The site on the DUF2116 family Zn-ribbon domain-containing protein from Allomuricauda alvinocaridis posed a problem of mixed chemistry. Its strands presented aromatic and aliphatic side chains, while acidic and basic residues lay among them and in the adjoining loops. A binder had to cover the nonpolar surface without leaving nearby charges buried and unpartnered.

Target sequence: MERHCLYCNEPIQGRSDKKFCDDQCRSSYNYNKNAGHSPLVRKIIGILKKNRKIIKELNHGTSGTTKVSREELLAKGFDFDYYTSIYQTRAGDAYFFCFEMGYLKLDNDKILLVVKDNHPLKERDG

Starting antibody Fv: VH: QVQLQESGPGLVAPSQSLSITCTVSGFSLEYFEVNWVRQPPGKGLEWLGMIDLRGNKLYNSALKSRLSISKDNSKSQVFLKMNSLHTDDTARYYCARGFLPKIQYWGQGTTLTVSS VL: DIVLTQSPASLSASVGETVTITCRASGNIYGNLAWYQQKQGKSPQLLVYSASNLADGVPSRFSGSGSGTQYSLKINSLQPEDFGSYYCQHNYGKSLTFGGGTKLEIK

Modelled complex:
């Protein structure tokens, strides 16, 4: 059975334990395997995780809602350009979510922080 | 603890008007919507309308001309008004809290009988 | 407005049986469907929201499924406390409607 390089999928010849065409293919394979994603994808995931963490930390109300200022979010490094989903209410409001943690823009630069009921608030705090 | 409680007149004559008050506790009307639902005796549930955190209102289209929903955030109260009552309006009336499609917390309901 | 048609209208079953209740929408509601249980003389209680998510405290023997216009509530291994009425409800668009209900009675 013909053996193939684990990175480029070209046929390889030689010892039975050879897995790559050359050192460059080996290095590229190990880089991709260890990195998991492109630099852009990793950056965006990082922004989304940070946004989620900021909402979780600030949303300490017992009802799963807390009102904060836009400035408080920005001071923590919140990035309003990145979210995973939008929930539009029947009346036309838009809640923006970074995973299960979300927000609604209110008047006077206030923000309502919310959490989807997919997970208990106590689990998210731990 | 989230609670909703309806109060109303109990018995009203046909052609008169209804006013039911929903008093809430354990949450703020500034951040949550309230829905009104009724249930005639032995029958199913019928949505009447809602008022959201900003005061926007949606109504059941078949009843819209007779309904008015309002609220007073400072008193933690939501009001349902219905005009031109008919015997078919006899039902148990509920208010319920809505949030991100869930309508999870309901009052006990209050019974309205429309009879002469 | 989108009309929900629930079937069956009534159902008799024994403790330990598995039952399925269906809800058909007159148009696509994109998973915006909830299921409620109502025991005689009590307020409705949310079981399922967004077609398949169990509300907090609801036993895992309840499950919801479906998409588009066809939705189901399944109750595995019925318990005595499961008898009562069940309603589906959609909240797609600017309206909200309930199905006609299913009465689940002990056989």
């Amino acid at each position: 059975m013909e053996r193939h390089c684990l990175y480029c999928n070209e046929p390889i010849q030689g010892r039975s334990d050879k897995k790559f065409c050359d050192d460059q293919c080996r290095s590229s394979y190990n880089y991709n395997k260890n990195a998991g994603h492109s630099p852009l994808v990793r950056k965006i995931i990082g922004i989304l995780k940070k946004n989620r963490k900021i909402i979780k930390e600030l949303n300490h109300g017992t009802s799963g809602t807390t009102k904060v200022s836009r400035e408080e979010l920005l001071a923590k490094g919140f990035d309003f350009d990145y979210y995973t989903s939008i929930y539009q209410t029947r009346a036309g409001d838009a809640y923006f979510f970074c995973f299960e943690m979300g927000y609604l823009k209110l008047d006077n630069d206030k923000i309502l922080l919310v959490v989807k009921d997919n997970h208990p608030l106590k689990e998210r705090d731990g | 603890q989230v609670q909703l409680q309806e109060s109303g007149p109990g018995l009203v004559a046909p052609s008169q008007s209804l006013s039911i008050t929903c008093t809430v506790s354990g949450f703020s009307l500034e951040y949550f919507e309230v829905n009104w639902v009724r249930q005639p005796p032995g029958k199913g549930l019928e949505w009447l309308g809602m008022i959201d955190l900003r005061g926007n209102k949606l109504y059941n289209s078949a009843l819209k001309s007779r309904l008015s929903i309002s609220k007073d955030n400072s008193k933690s109260q939501v009001f349902l008004k219905m005009n031109s009552l008919h015997t078919d309006d006899t039902a148990r009336y509920y208010c319920a809290r809505g949030f991100l499609p869930k309508i999870q917390y309901w009052g006990q309901g209050t019974t309205l009988t429309v009879s002469s | 407005d989108i009309v929900l048609t629930q079937s069956p209208a009534s159902l008799s079953a024994s403790v330990g049986e598995t039952v399925t209740i269906t809800c058909r929408a007159s148009g696509n509601i994109y998973g915006n469907l909830a299921w409620y249980q109502q025991k005689q003389g009590k307020s409705p209680q949310l079981l399922v929201y967004s077609a398949s998510n169990l509300a907090d405290g609801v036993p895992s023997r309840f499950s919801g499924s479906g998409s588009g216009t066809q939705y189901s509530l399944k109750i595995n291994s019925l318990q005595p406390e499961d008898f009562g009425s069940y309603y589906c409800q959609h909240n797609y668009g600017k309206s909200l409607t309930f199905g006609g209900g299913t009465k689940l009675e002990i056989k």

All structures were computed, and every statement about binding rested on prediction rather than measurement. Residues were numbered sequentially along each chain, not by an antibody numbering scheme; those marked heavy or light belonged to the binder, and all others to the target. Each design was compared with the parent sequence, the best obtained up to that point.

## Design 1: heavy 32, 54 and 58

The heavy chain received F to T at position 32, R to V at position 54 and L to D at position 58. Predicted binding worsened greatly. In the parent sequence, heavy F32 in CDR-H1 lay against T65. In CDR-H2, heavy L58 rested on R90, while heavy R54 formed salt bridges with D93 and D107 and hydrogen-bonded to the K105 backbone. Valine could supply neither charge nor a hydrogen bond, but the variant could not be placed reliably and no single substitution could be blamed.

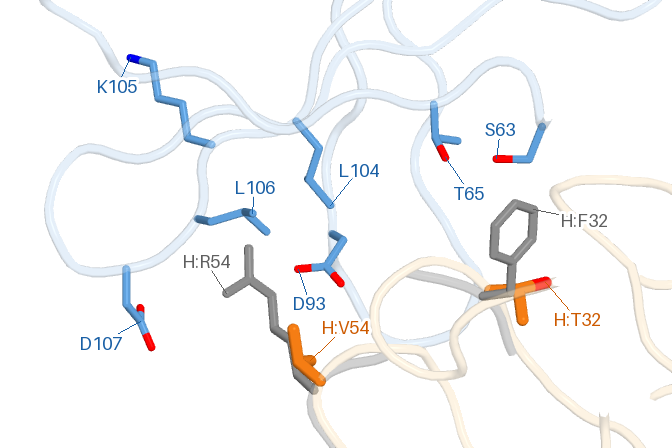
Heavy R to V at position 54 and F to T at position 32, laid onto the parent pose near target T65, D93, K105 and D107, with old side chains gray, new ones orange and target residues blue. These views use one predicted model apiece and draw its polar contacts as dashes; only those that persist from model to model count as bonds in the text.

## Design 2: heavy 50 and 53

Substituting M to Q at heavy position 50 and L to Y at heavy position 53, both in CDR-H2, made the Fv a far poorer predicted binder. Heavy M50 had only grazed R90 and A91, whereas heavy L53 had met L104 in a nonpolar contact. Tyrosine may have suited that spot poorly, although no dependable pose emerged and the glutamine could also have contributed.

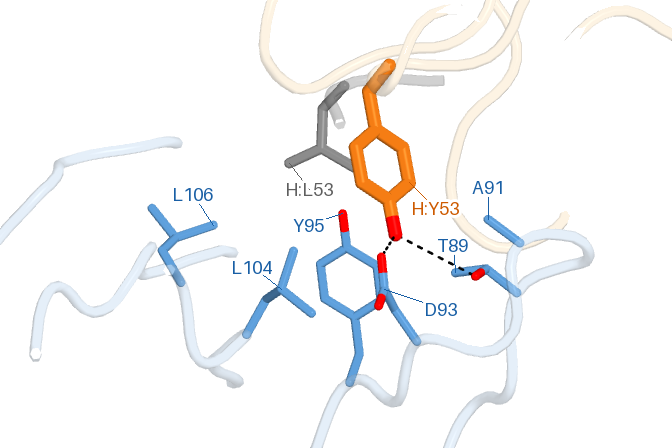
Heavy L to Y at position 53, with target D93, Y95, L104 and L106.

## Design 3: heavy 32 and 102

With F to H at heavy position 32 and K to R at heavy position 102, computed binding came out much weaker. Heavy F32 had covered T65, and heavy K102 in CDR-H3 had paired with D117. Arginine preserved the charge in a bulkier group, while histidine made the ring more polar. The complex was too uncertain to show which mattered.

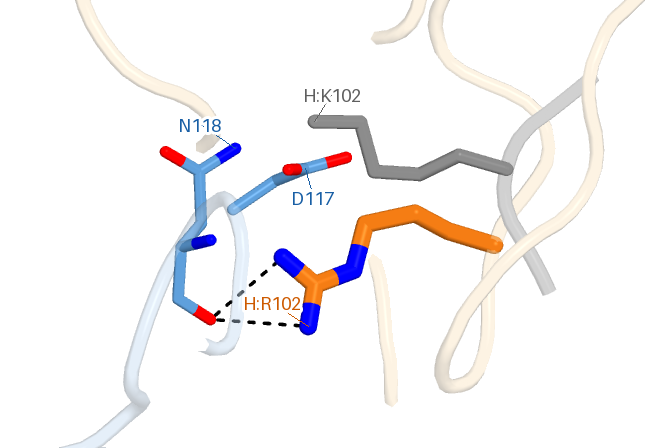
Heavy K to R at position 102, with target D117 and N118.

## Design 4: heavy 100

For the variant with L to I at heavy position 100, predicted affinity fell. This CDR-H3 leucine had nestled among Y87, Y95, F97 and V114 on the target's strands. Isoleucine is similarly hydrophobic but branches nearer the backbone, so the result suggested that shape mattered here, though no reliable pose confirmed it.

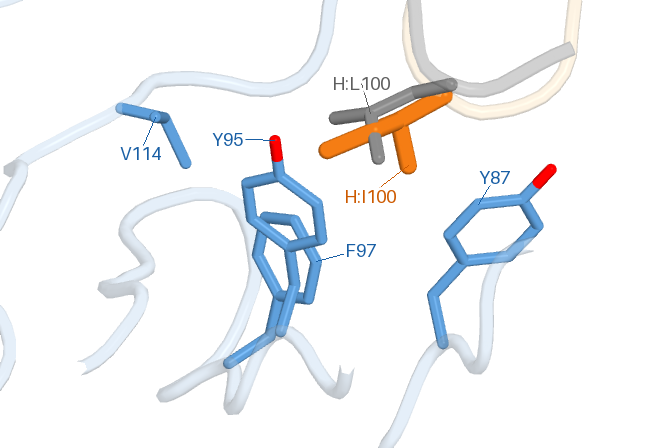
Heavy L to I at position 100, with target Y87, Y95, F97 and V114.

## Design 5: heavy 56

In the presence of N to R at heavy position 56, modelled binding appeared enhanced. The CDR-H2 asparagine had simply rested against A91. Arginine kept that contact, hydrogen-bonded to the A91 backbone and formed a salt bridge with D93. Because heavy D52 lay close to D93, the added positive charge may also have offset their repulsion. Heavy Y31 lost its packing against K67, but the design became the parent sequence.

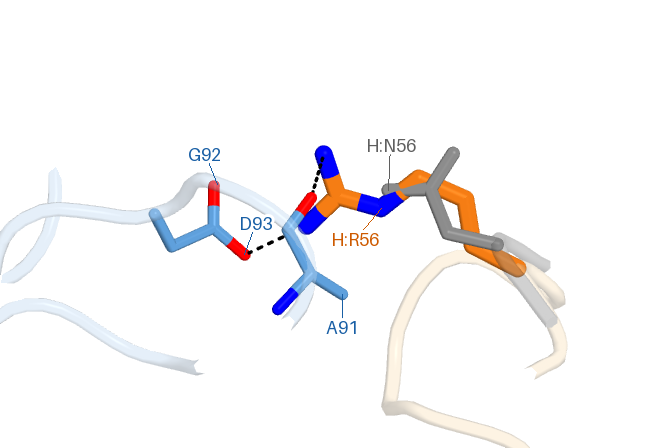
Heavy N to R at position 56, with target A91, G92 and D93.

## Design 6: heavy 53

After L to E at heavy position 53, predicted binding worsened sharply. A carboxylate replaced the leucine that had lain against L104, and no trustworthy pose remained. Together with the tyrosine of design 2, this suggested that the spot suited a compact, nonpolar side chain.

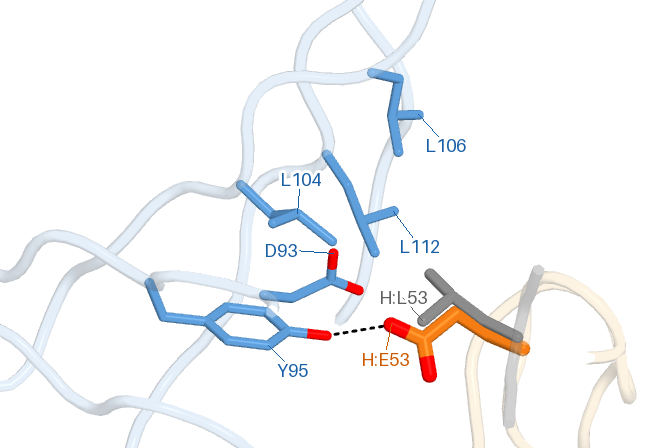
Heavy L to E at position 53, with target D93, Y95, L104, L106 and L112.

## Design 7: light 93

Substituting G to L at light position 93 gave an essentially equivalent predicted binder. Glycine and leucine alike only skimmed R90 from CDR-L3, so the added bulk apparently found little to cover. The parent sequence was retained.

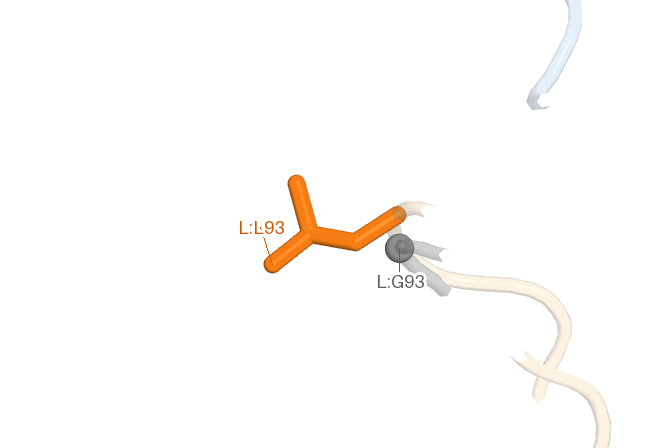
Light G to L at position 93, with no target residue near enough to be drawn.

## Design 8: heavy 99 and light 93

With F to H at heavy position 99 and G to T at light position 93, computed binding came out stronger. In CDR-H3, histidine lay against V114 as phenylalanine had, and light T93 remained marginal to R90.

The differences arose elsewhere. Heavy Y31 regained its packing against K67, heavy L58 reached A91, and the light K94 backbone hydrogen-bonded to R90. The salt bridge from heavy E33 to R90 disappeared, as did hydrogen bonds from light Y49 and light L54 to N118. A small shift of the interface seemed plausible, but neither substitution could be credited alone. Both were carried forward.

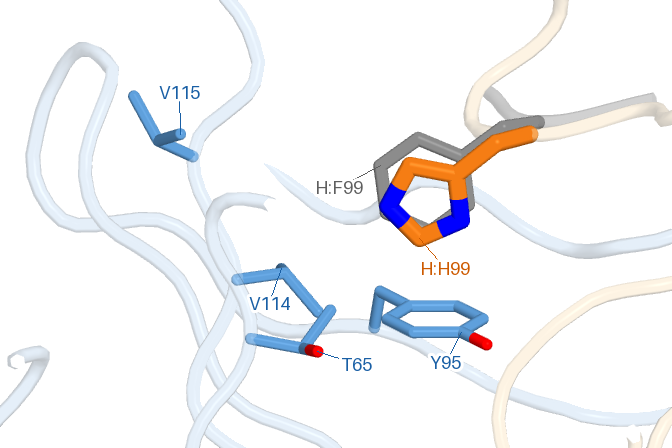
Heavy F to H at position 99, with target T65, Y95, V114 and V115.

## Design 9: heavy 52 and 54

For the variant with D to F at heavy position 52 and R to D at heavy position 54, predicted affinity fell steeply. Phenylalanine removed the like charge near D93, but aspartate introduced another in place of the arginine that had bound D93 and the K105 backbone. Charge reversal was a likely cause, although the ring might also have crowded CDR-H2, and the pose was unresolved.

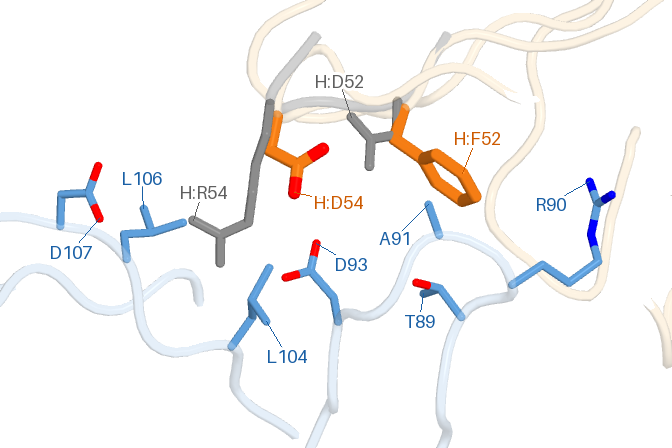
Heavy D to F at position 52 and R to D at position 54, laid onto the parent pose near target R90, D93, L104 and D107.

## Design 10: light 54

In the presence of L to I at light position 54, modelled binding appeared about unchanged. The CDR-L2 leucine had brushed H119, whereas isoleucine hydrogen-bonded to N118 through its backbone. This peripheral bond seemed to add little, and the substitution was not kept.

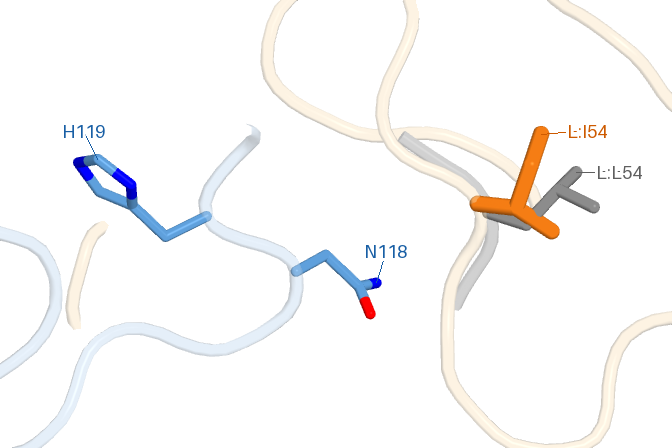
Light L to I at position 54, with target N118 and H119.

## Design 11: heavy 58 and light 56

After L to K at heavy position 58 and D to T at light position 56, predicted binding worsened markedly. Heavy L58 had packed against R90 and A91, which lysine scarcely reached, and the light K94 backbone lost its bond to R90. In CDR-L2, threonine gave up the aspartate's faint contact with N118. Lost packing and a positive charge near R90 offered the likelier explanation, though the substitutions were not separated.

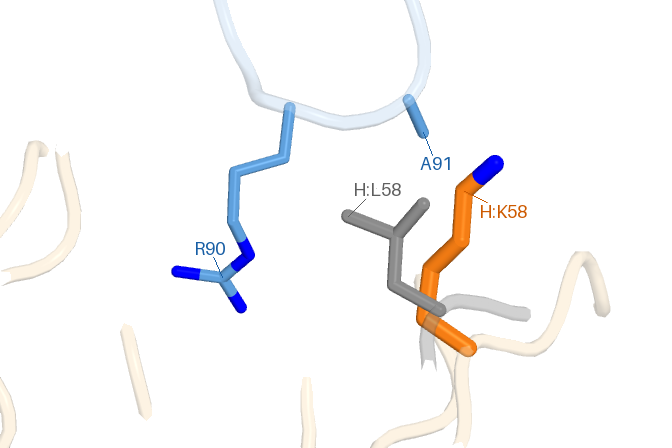
Heavy L to K at position 58, with target R90 and A91.

## Design 12: heavy 31 and 101, light 96

Substituting Y to F at heavy position 31, P to S at heavy position 101 and L to S at light position 96 made the Fv a better predicted binder. In CDR-H1, phenylalanine kept the tyrosine's packing against K67 and L112 and extended it to T65. In CDR-H3, serine stayed against Y87 and added a backbone hydrogen bond to it, perhaps because the main chain was freed from the proline ring. In CDR-L3, light S96 largely gave up the leucine's contact with R90. The individual contributions were unknown, and all three passed into the parent sequence.

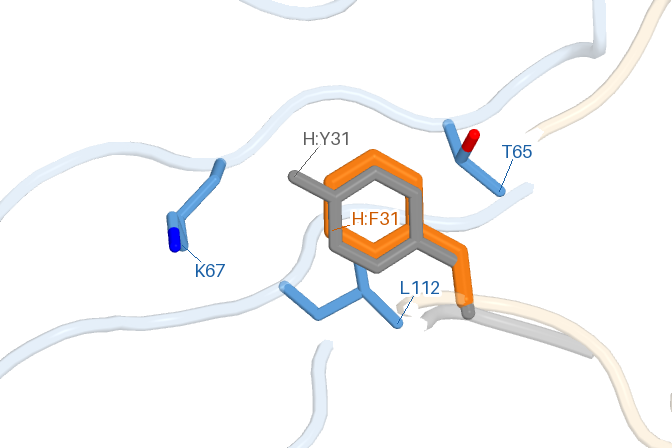
Heavy Y to F at position 31, with target T65, K67 and L112.

## Design 13: heavy 52 and 56, light 54

With D to R at heavy position 52, R to N at heavy position 56 and L to F at light position 54, computed binding came out far weaker. Light L54 had made no lasting contact. Arginine at heavy 52 might have complemented D93, but the reversion removed the side chain already bonded to D93 and the A91 backbone. No credible pose was found, and design 5 suggested that the reversion explained part of the loss.

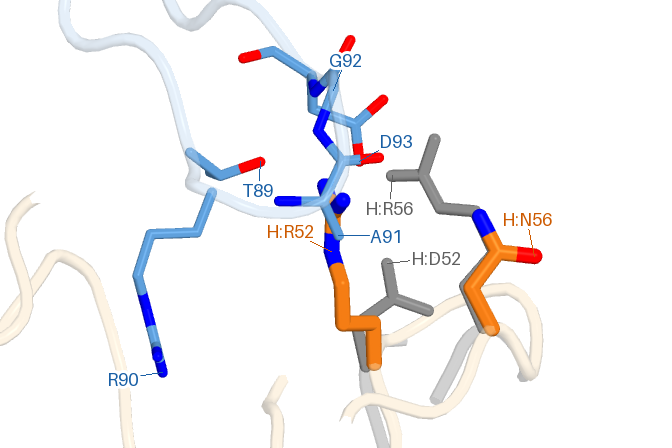
Heavy D to R at position 52 and R to N at position 56, laid onto the parent pose near target R90, A91, G92 and D93.

## Design 14: heavy 54 and 56, light 91

For the variant with R to Q at heavy position 54, R to N at heavy position 56 and N to Q at light position 91, predicted affinity dropped substantially. Heavy Q54 hydrogen-bonded to D93 and lay against L106 but lost the K105 backbone, while heavy N56 kept only its packing on A91. Light 91 in CDR-L3 remained at the fringe of R90. Heavy S101 gained a hydrogen bond to Y87, and light K94 lost its bond to R90. With the salt bridges to D93 gone, neutral amides seemed inadequate replacements for the arginines.

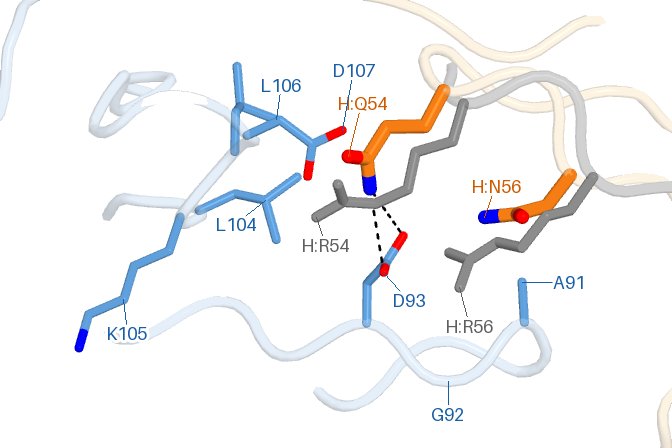
Heavy R to Q at position 54 and R to N at position 56, with target A91, D93, K105 and L106.

## Design 15: heavy 56 and 100, light 53

In the presence of R to K at heavy position 56, L to I at heavy position 100 and N to G at light position 53, modelled binding appeared diminished. Lysine kept the contacts with A91 but lost the salt bridge to D93. Light 53 in CDR-L2 had no steady contact in either form, and light Y49 gained a hydrogen bond to the D117 backbone. Isoleucine touched the same residues as leucine, so the contacts did not explain its earlier cost in design 4. Either heavy substitution could have contributed here.

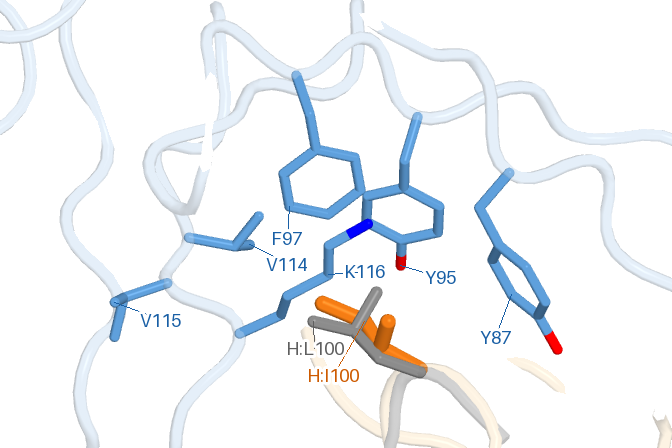
Heavy L to I at position 100, with target Y87, Y95, F97 and V114.

## Design 16: heavy 32 and 100, light 91

After F to Y at heavy position 32, L to H at heavy position 100 and N to Y at light position 91, predicted binding worsened severely. Heavy F32 had lain against S63 and T65, and light N91 had only grazed R90. Histidine put a polar ring where heavy L100 had fitted among Y87, Y95, F97 and V114. That mismatch was a plausible cause, but the complex could not be modelled with confidence and either tyrosine might have shared responsibility.

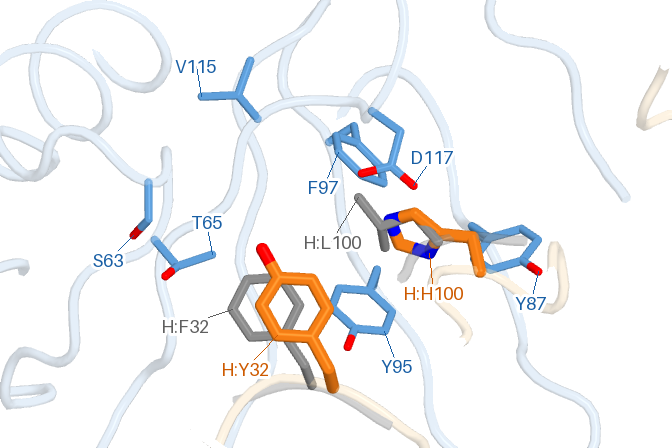
Heavy L to H at position 100 and F to Y at position 32, with target S63, T65, Y87, Y95 and F97.

## The resulting Fv and the demands of the site

Design 12 was the best overall, with a confidently modelled interface and far better predicted binding than the starting Fv. It carried heavy F31, R56, H99 and S101, together with light T93 and S96.

Final sequence: VH: QVQLQESGPGLVAPSQSLSITCTVSGFSLEFFEVNWVRQPPGKGLEWLGMIDLRGRKLYNSALKSRLSISKDNSKSQVFLKMNSLHTDDTARYYCARGHLSKIQYWGQGTTLTVSS VL: DIVLTQSPASLSASVGETVTITCRASGNIYGNLAWYQQKQGKSPQLLVYSASNLADGVPSRFSGSGSGTQYSLKINSLQPEDFGSYYCQHNYTKSSTFGGGTKLEIK

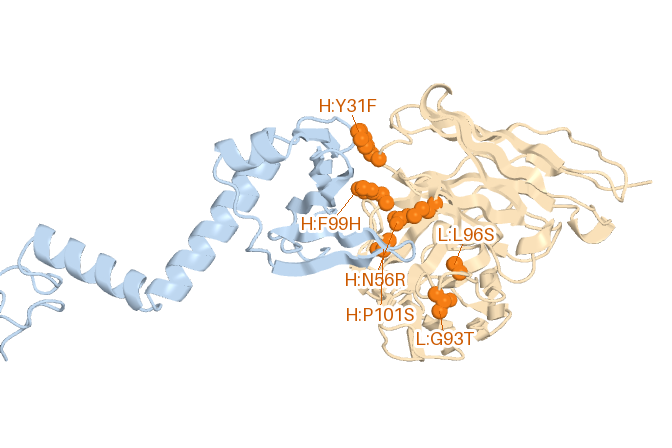
The whole final complex, with the target pale blue, the binder pale orange and side chains that differ from the start as orange spheres.

The predictions favored a binder that combined fitted nonpolar contacts with positive charge around D93. They preferred leucine at heavy 100, among Y87, Y95, F97 and V114, and at heavy 53, against L104. Arginine at heavy 56 was the only gain traced to a single substitution, and it shared D93 with heavy R54, each also bonding to the target's backbone.

Support for the remaining positions came from combined substitutions and was less direct. The favored arrangement had phenylalanines at heavy 31 and 32 over the region of T65, leucine at heavy 58 against R90, histidine at heavy 99 against V114, serine at heavy 101 beside Y87 and lysine at heavy 102 opposite D117. Light 54 and 93 each tolerated an aliphatic replacement with little predicted effect.

The predictions argued against a carboxylate at heavy 53 and even the isomeric isoleucine at heavy 100. They also disfavored every design that replaced heavy F32, R54, R56 or L58. Heavy D52 remained close to the like charge of D93, but it was only ever replaced alongside a neighboring arginine, so the value of removing that repulsion stayed unknown.